The target is a Roadblock/LAMTOR2 domain-containing protein from the Asgard group.

Target sequence: MSLSGQQIEEMLREFESNTEGVLGCSIIYAKDALLLAESSQQFERLVIQWLSEKMLSLAKESLQQLMKEYTLMSVTIEEKDHFVYLRPIGEEYYAVIITTKEENRGLLEHNIKRLLQRLTPMMVT

Starting binder: ELTPEQRRAFERLIKAMRKAAKEGTPEALSEYGEAFRDVAPFVDNLDPEDREELYRAQDDLQRSLWERIEEQQ

The predicted pose of the binder on its target:
Amino acid sequence: MSLSGQQIEEMLREFESNTEGVLGCSIIYAKDALLLAESSQQFERLVIQWLSEKMLSLAKESLQQLMKEYTLMSVTIEEKDHFVYLRPIGEEYYAVIITTKEENRGLLEHNIKRLLQRLTPMMVT
Amino acid sequence: ELTPEQRRAFERLIKAMRKAAKEGTPEALSEYGEAFRDVAPFVDNLDPEDREELYRAQDDLQRSLWERIEEQQ
């Protein structure tokens, strides 16, 4: 792992530790869903990559059918007890964030936004 | 246990990952992405030896991509 990769993983670990309800957070390369960094090993890397590929493919294909031009800003899956978020980091990466359902979803969303704001200048040229 | 078709897809994925790690070109990364898409439906069915090989190839690819990201800064 490179020095920059270590710094980013430390940032993801801090985010997970300091944000109630976060079970895991990963960064993937947008083009092929290659996992580049993760906050913890609670989830298997191949599962995160598979899930991300499926979510992105469905979202992009759907938007392409519905709209001539689009900018994907978010994909969210909600099930009974959890959320799974996909959020862009620049044009080349996505954050994958898996959470429980917290009563203060606004605080969760705010902390996610702050994380993305910190990550973007580190990963965009 | 993989079918013969699944075995071929898995071996193509490993080869694509190693090529992408070595070359790092957009084309090689695109080939990796396509190969992963073909394996993704049965990734849960990989035996431990195949999974370990996949993870080693993934580690090499991740390291190579990070090195290229850092060179662009």

Every structure and outcome here is a computed prediction, and no binding was measured.

Suppose we mutate Leu65 to Tyr and Glu70 to Asp in the binder's third helix. Would that be an upgrade?

Result: Yes, a predicted upgrade, and this variant becomes the incumbent. Tyr65 keeps leucine's contact with target Leu36 and trades Tyr29 and Leu34 for packing and a hydrogen bond with Tyr93. The shorter Asp70 still hydrogen-bonds to target Ser2 and Ser4 and adds the Leu3 backbone. Either mutation could be responsible.

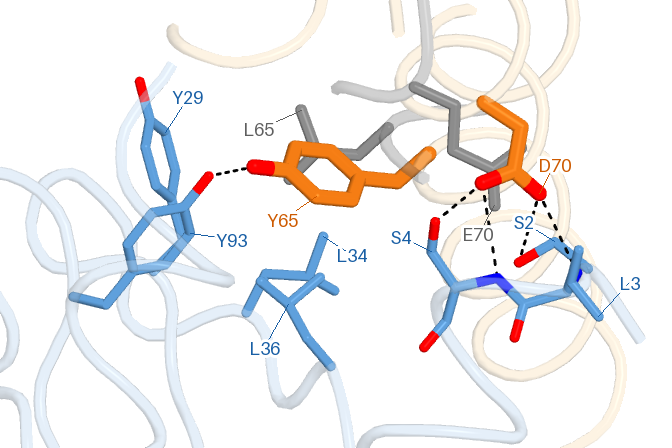
Leu65 to Tyr and Glu70 to Asp near target Ser2, Ser4 and Tyr93, with old side chains gray, new ones orange and target residues blue. Here and below, any dashes link polar atoms that lie close in one sampled model; the text follows the consensus of the predictions, so the two can differ.

How is binding affected by Val43 to Trp, in a binder loop, together with Asp70 to Tyr?

Result: It isn't, really, in the prediction, so the incumbent stays. Trp43 extends valine's packing from target Leu46 to Val47. Tyr70 gives up aspartate's hydrogen bonds to rest against target Ser4 and bond to the Met122 backbone. Gains and losses may cancel.

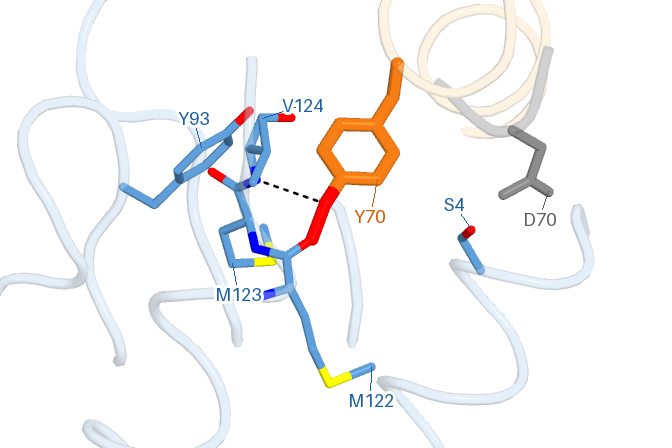
Asp70 to Tyr, overlaid near target Ser4 and Met122.

Could Phe36 to Tyr, in the binder's second helix, weaken the interaction?

Result: Unlikely; it is predicted to strengthen it, and Tyr36 is kept. The ring still lies against target Gln49 and Trp50 and now also meets Ala33 and Leu46. Its new hydroxyl hydrogen-bonds to target Glu53, suggesting that this site suits an aromatic ring with a polar tip.

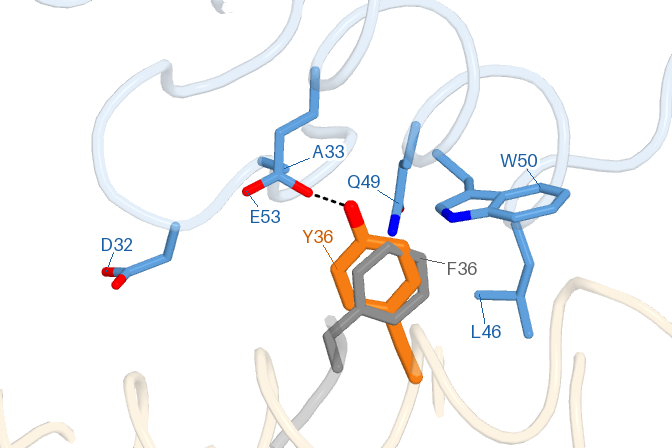
Phe36 to Tyr among target Ala33, Leu46, Gln49, Trp50 and Glu53.

Suppose we change Ala40 to Glu, one turn further along. Is that an improvement?

Result: No, a large predicted downgrade. Alanine fits against target Leu46 and Trp50. Glutamate hydrogen-bonds to Trp50 but loses Leu46, while binder Tyr36 loses several contacts. A long, charged side chain probably disturbs this close, hydrophobic fit.

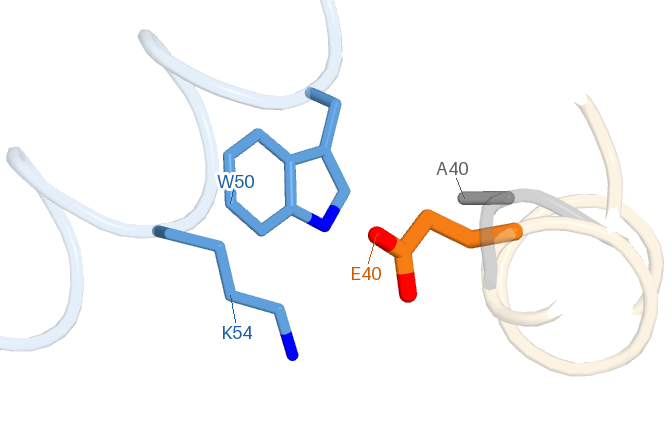
Ala40 to Glu, overlaid near target Trp50 and Lys54.

What does Val43 to Leu do to binding?

Result: The predicted effect is negative. In the incumbent, this loop valine rests against target Glu44. Leucine moves to Leu46, and binder Tyr36 loses its hold on target Ala33, Leu46 and Glu53. Bulk alone is a poor explanation, since the variant with Trp43 was tolerated.

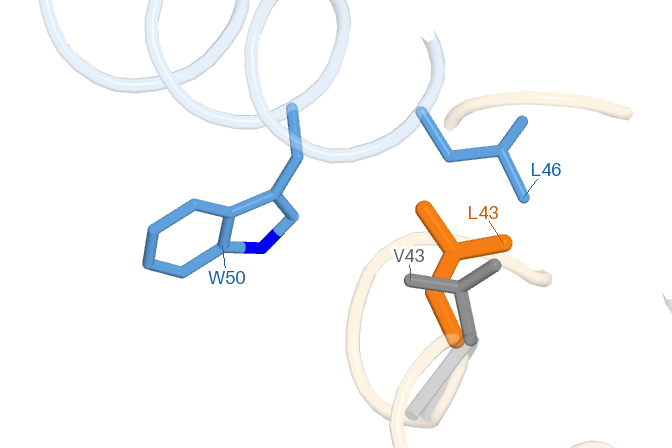
Val43 to Leu, overlaid near target Leu46 and Trp50.

Could Tyr32 to Met, in the second helix, loosen the complex?

Result: Yes, it is predicted to weaken it greatly. Tyrosine packs against target Leu34 and hydrogen-bonds to Gln49. With methionine, the binder cannot be placed reliably, so its new contacts are unknown. The rigid ring may help seat this helix.

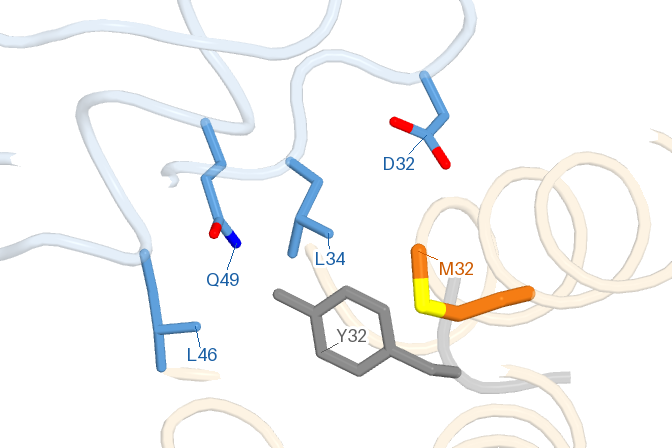
Tyr32 to Met near target Asp32, Leu34 and Gln49.

Suppose we try Tyr32 to Trp instead. Would that be a step up?

Result: No, the prediction is a wash, and Tyr32 stays. Tryptophan lacks the hydrogen bond but lies against target Asp32, Leu34 and Gln49, so an aromatic face seems to be what matters. Binder Tyr36 also loses its bond to target Glu53, which cautions against treating that bond as essential.

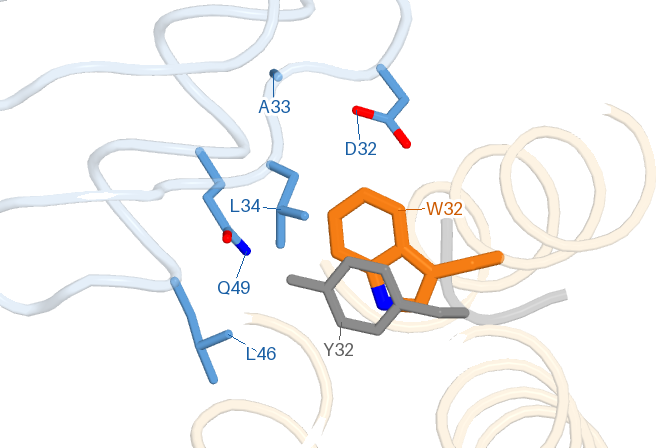
Tyr32 to Trp near target Asp32, Leu34 and Gln49.

How does binding respond to Tyr55 to Lys, in the third helix?

Result: Positively, according to the prediction, and Lys55 joins the incumbent. Tyrosine hydrogen-bonded to target Glu44 and leaned on Arg45, whereas lysine puts a positive charge near that arginine. Binder Gln62 switches its hydrogen bond from the target's Leu35 backbone to Arg45. These contacts do not readily explain the gain.

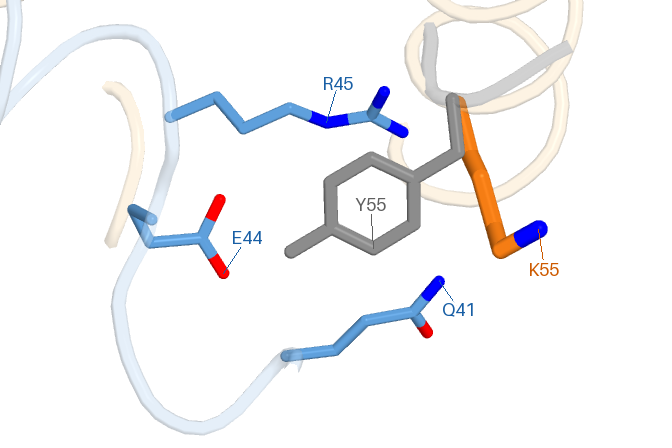
Tyr55 to Lys beside target Gln41, Glu44 and Arg45.

Might Gln73 to Arg, at the binder's C-terminus, weaken binding?

Result: Unlikely; predicted binding stays similar, and the mutation is dropped. Glutamine only grazes target Thr125, and arginine only grazes Met122. Such a peripheral position probably contributes little.

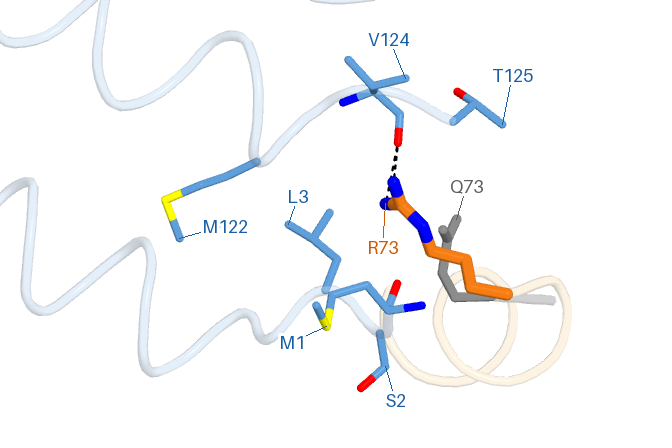
Gln73 to Arg near target Met122 and Thr125.

Suppose we combine Tyr32 to Trp with Ala40 to Arg. Is that an upgrade?

Result: No, predicted binding falls sharply. Trp32 makes the same contacts as before. Arg40 still touches target Trp50, but binder Pro41 loses that ring and Tyr36 loses target Ala33 and Glu53. Since Trp32 alone was neutral, Arg40 is the likelier cause. With the glutamate result, this suggests that long side chains of either charge fit poorly here.

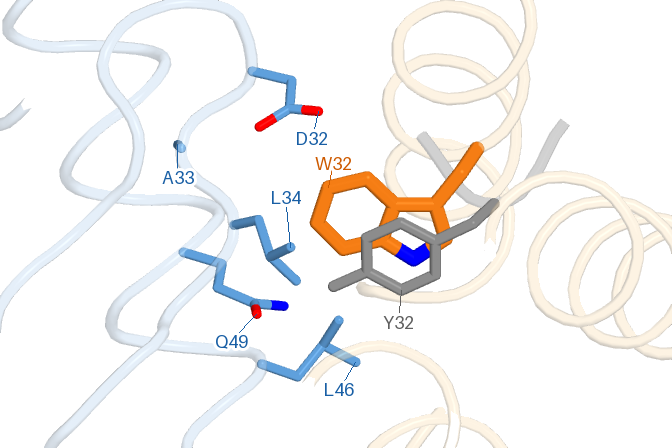
Tyr32 to Trp near target Asp32, Leu34 and Gln49.

How is binding affected by Arg51 to Ile, in the third helix?

Result: Very negatively, in the model. Arginine forms a salt bridge with target Glu44, while isoleucine finds no lasting partner. Binder Lys55 takes over the bridge, but Tyr36 and Pro41 lose contacts. A branched, nonpolar residue seems ill suited to facing this acid.

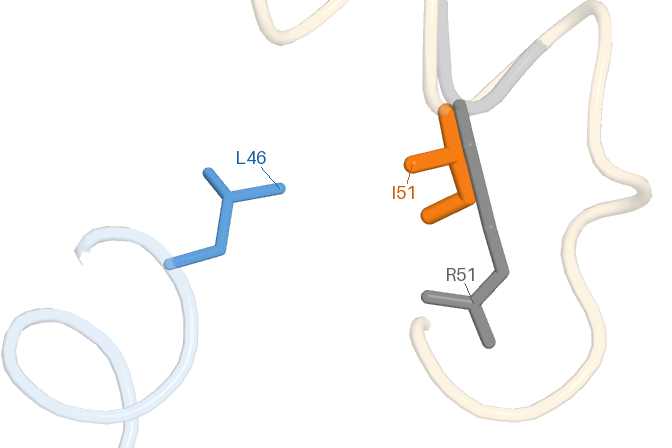
Arg51 to Ile, overlaid near target Leu46.

Could Tyr36 to Lys, together with Trp66 to Ile in the third helix, weaken the interaction?

Result: Yes, the predicted loss is large. Lys36 reaches the backbone of target Asp32 and Ala33 but abandons Gln49, Trp50 and Glu53. Trp66 nestled among target Ser4, Gly5, Ile8, Leu36 and Met123 and hydrogen-bonded to the Leu36 backbone; isoleucine touches only Met1. Both rings look important, though their shares cannot be separated.

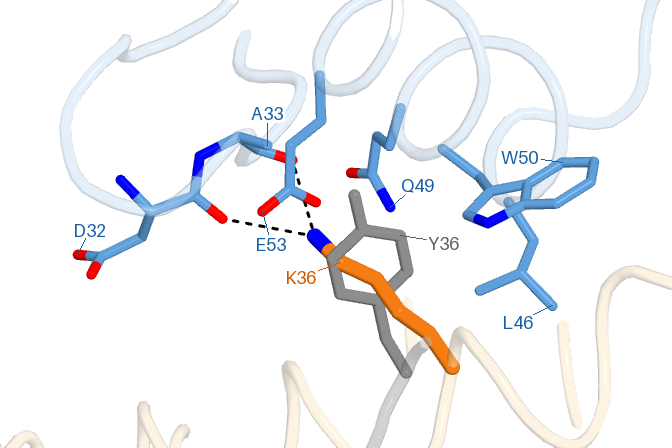
Tyr36 to Lys near target Asp32, Ala33, Trp50 and Glu53.

Suppose we introduce Arg63 to Asp and Ile69 to Phe, both in the third helix. Would binding benefit?

Result: Yes, it is predicted to, and both are carried forward. Neither old residue held a steady contact in the incumbent. Now Asp63 touches target Met1, Phe69 packs against Ser4 and Thr125, and binder Tyr65 regains packing with target Tyr93. Covering both target termini may help, though neither mutation is tested alone.

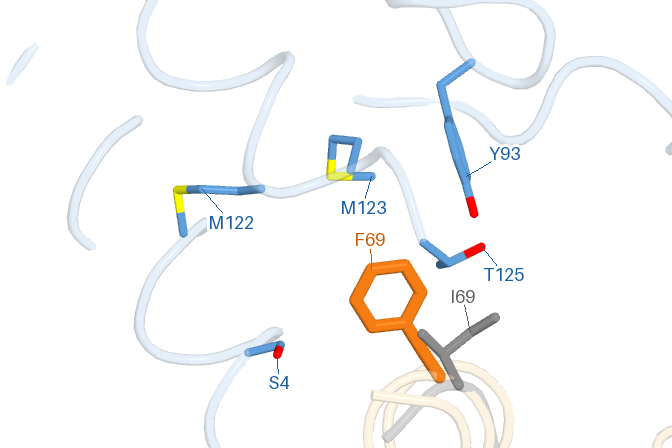
Ile69 to Phe near target Ser4, Tyr93 and Thr125.

What happens to binding with Gln58 to Glu and Gln62 to Lys, midway along that helix?

Result: It is predicted to suffer. Both glutamines hydrogen-bond to target Arg45. Glu58 turns its bond into a salt bridge, and Lys62 forms one with target Glu9, but the lysine also loses Leu35 and sits close to positive Arg45. Neutral partners may suit this patch better, though either mutation could be at fault.

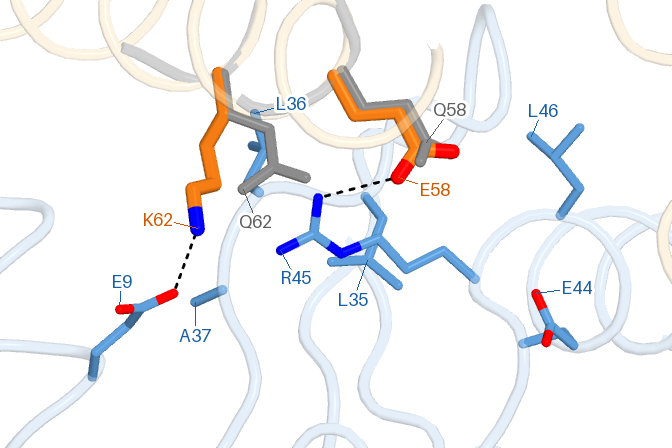
Gln58 to Glu and Gln62 to Lys around target Glu9, Leu35 and Arg45.

Could Lys22 to Glu, in the binder's first helix, plus Gln73 to Arg weaken binding?

Result: Probably not; the prediction hardly moves, and neither is kept. Position 22 has no lasting target contact with either charge. Arg73 replaces a faint touch on target Thr125 with a hydrogen bond to Ser4, apparently to little effect.

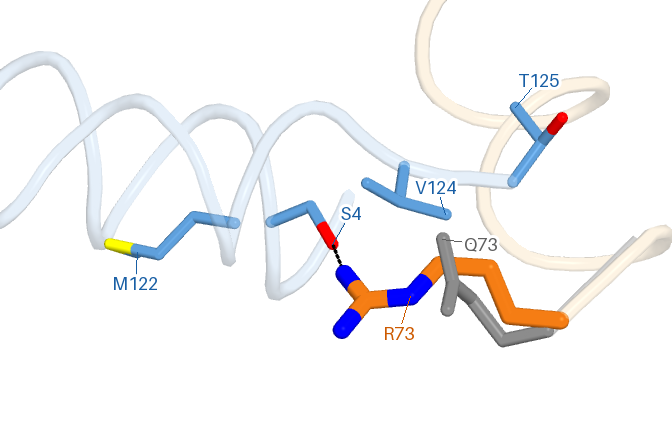
Gln73 to Arg near target Ser4 and Thr125.

Suppose we return to Val43 to Leu on the present incumbent. Would it be an upgrade?

Result: No, a predicted downgrade again. Leucine once more trades target Glu44 for Leu46, and binder Tyr36 loses its bond to target Glu53. Binder Gln58 also shifts from target Arg45 to Gln49. The repeat suggests that leucine nudges the interface into a less favorable arrangement.

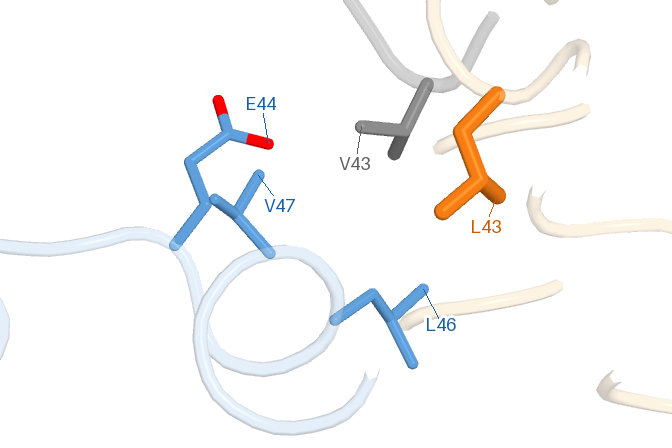
Val43 to Leu near target Glu44, Leu46 and Val47.

How is binding affected by Glu52 to Ala, in the third helix?

Result: Hardly at all, by prediction, so Glu52 stays. Neither side chain keeps contact with the target, which probably makes this charge dispensable for binding.

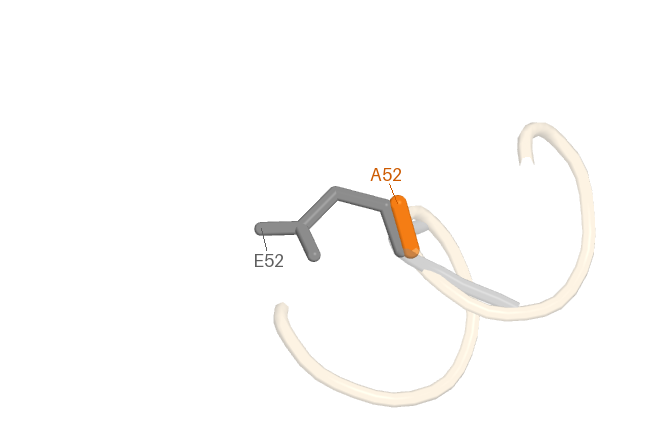
Glu52 to Ala, with no target residue close enough to draw.

Could Arg37 to Glu, in the second helix, weaken the interaction?

Result: Yes, it is expected to. Arginine forms a salt bridge with target Glu53. Glutamate pairs with target Lys54 instead, but sits near the like-charged Glu53, and binder Pro41 slips off target Trp50. The new bridge apparently does not repay these costs.

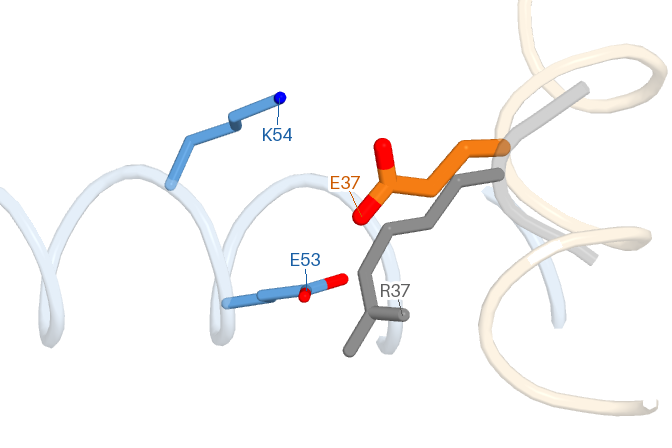
Arg37 to Glu beside target Glu53 and Lys54.

Suppose we pair Pro26 to Glu, early in the second helix, with Arg51 to Lys. Would that be an upgrade?

Result: No, more of a wash in the prediction, and the incumbent stands. Glu26 forms a salt bridge with target Lys31, which proline only brushed. Lys51 barely reaches target Glu44, so arginine's bridge is lost. The two changes may offset each other.

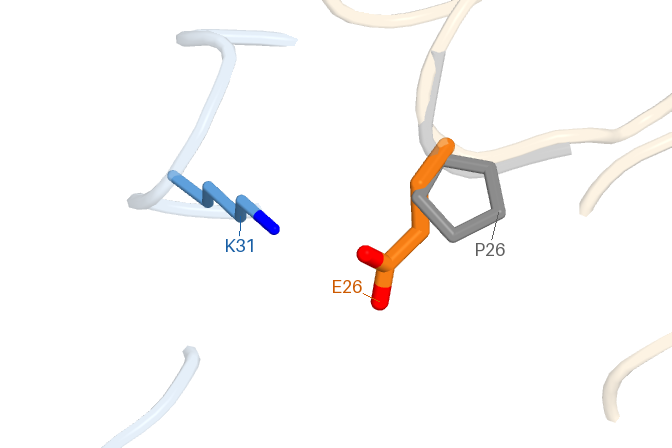
Pro26 to Glu beside target Lys31.

The best design carries Phe36 to Tyr, Tyr55 to Lys, Arg63 to Asp, Leu65 to Tyr, Ile69 to Phe and Glu70 to Asp. It is predicted to bind far better than the start, with a confidently modelled interface.

Final binder: ELTPEQRRAFERLIKAMRKAAKEGTPEALSEYGEAYRDVAPFVDNLDPEDREELKRAQDDLQDSYWERFDEQQ

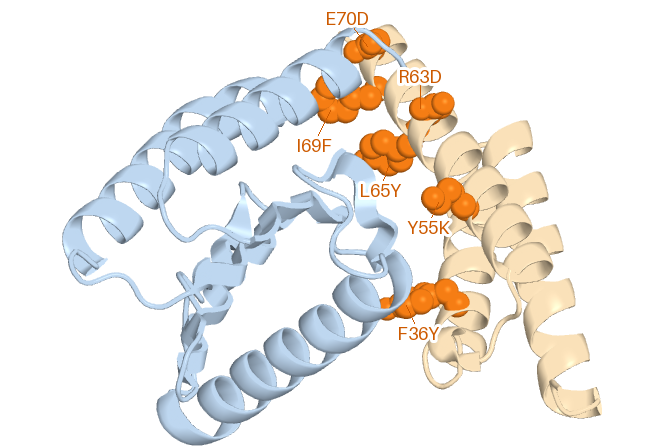
The final complex, with the target pale blue, the binder pale orange and the changed side chains as orange spheres.

So what does this target want? On the binder's second helix, the predictions favor an aromatic ring at 32 against target Leu34, tyrosine at 36 against Gln49, Trp50 and Glu53, a small alanine at 40 beside Trp50, and arginine at 37 facing Glu53.

On the third helix, they favor a positive residue at 51 near target Glu44, lysine over tyrosine at 55, and glutamines at 58 and 62 around target Arg45. Further along, the best design places Tyr65, Trp66 and Phe69 over the patch formed by target Ile8, Leu36, Tyr93 and the chain ends, with Asp70 hydrogen-bonding to the target's N-terminal serines. Evidence for this last group comes from paired mutations.

The predictions disfavor stripping the aromatic rings, long charged residues at binder position 40, leucine at 43, isoleucine at 51 and glutamate at 37. They show little to gain from the changes tried at 22, 52 and 73, and a new salt bridge does not by itself promise better predicted binding.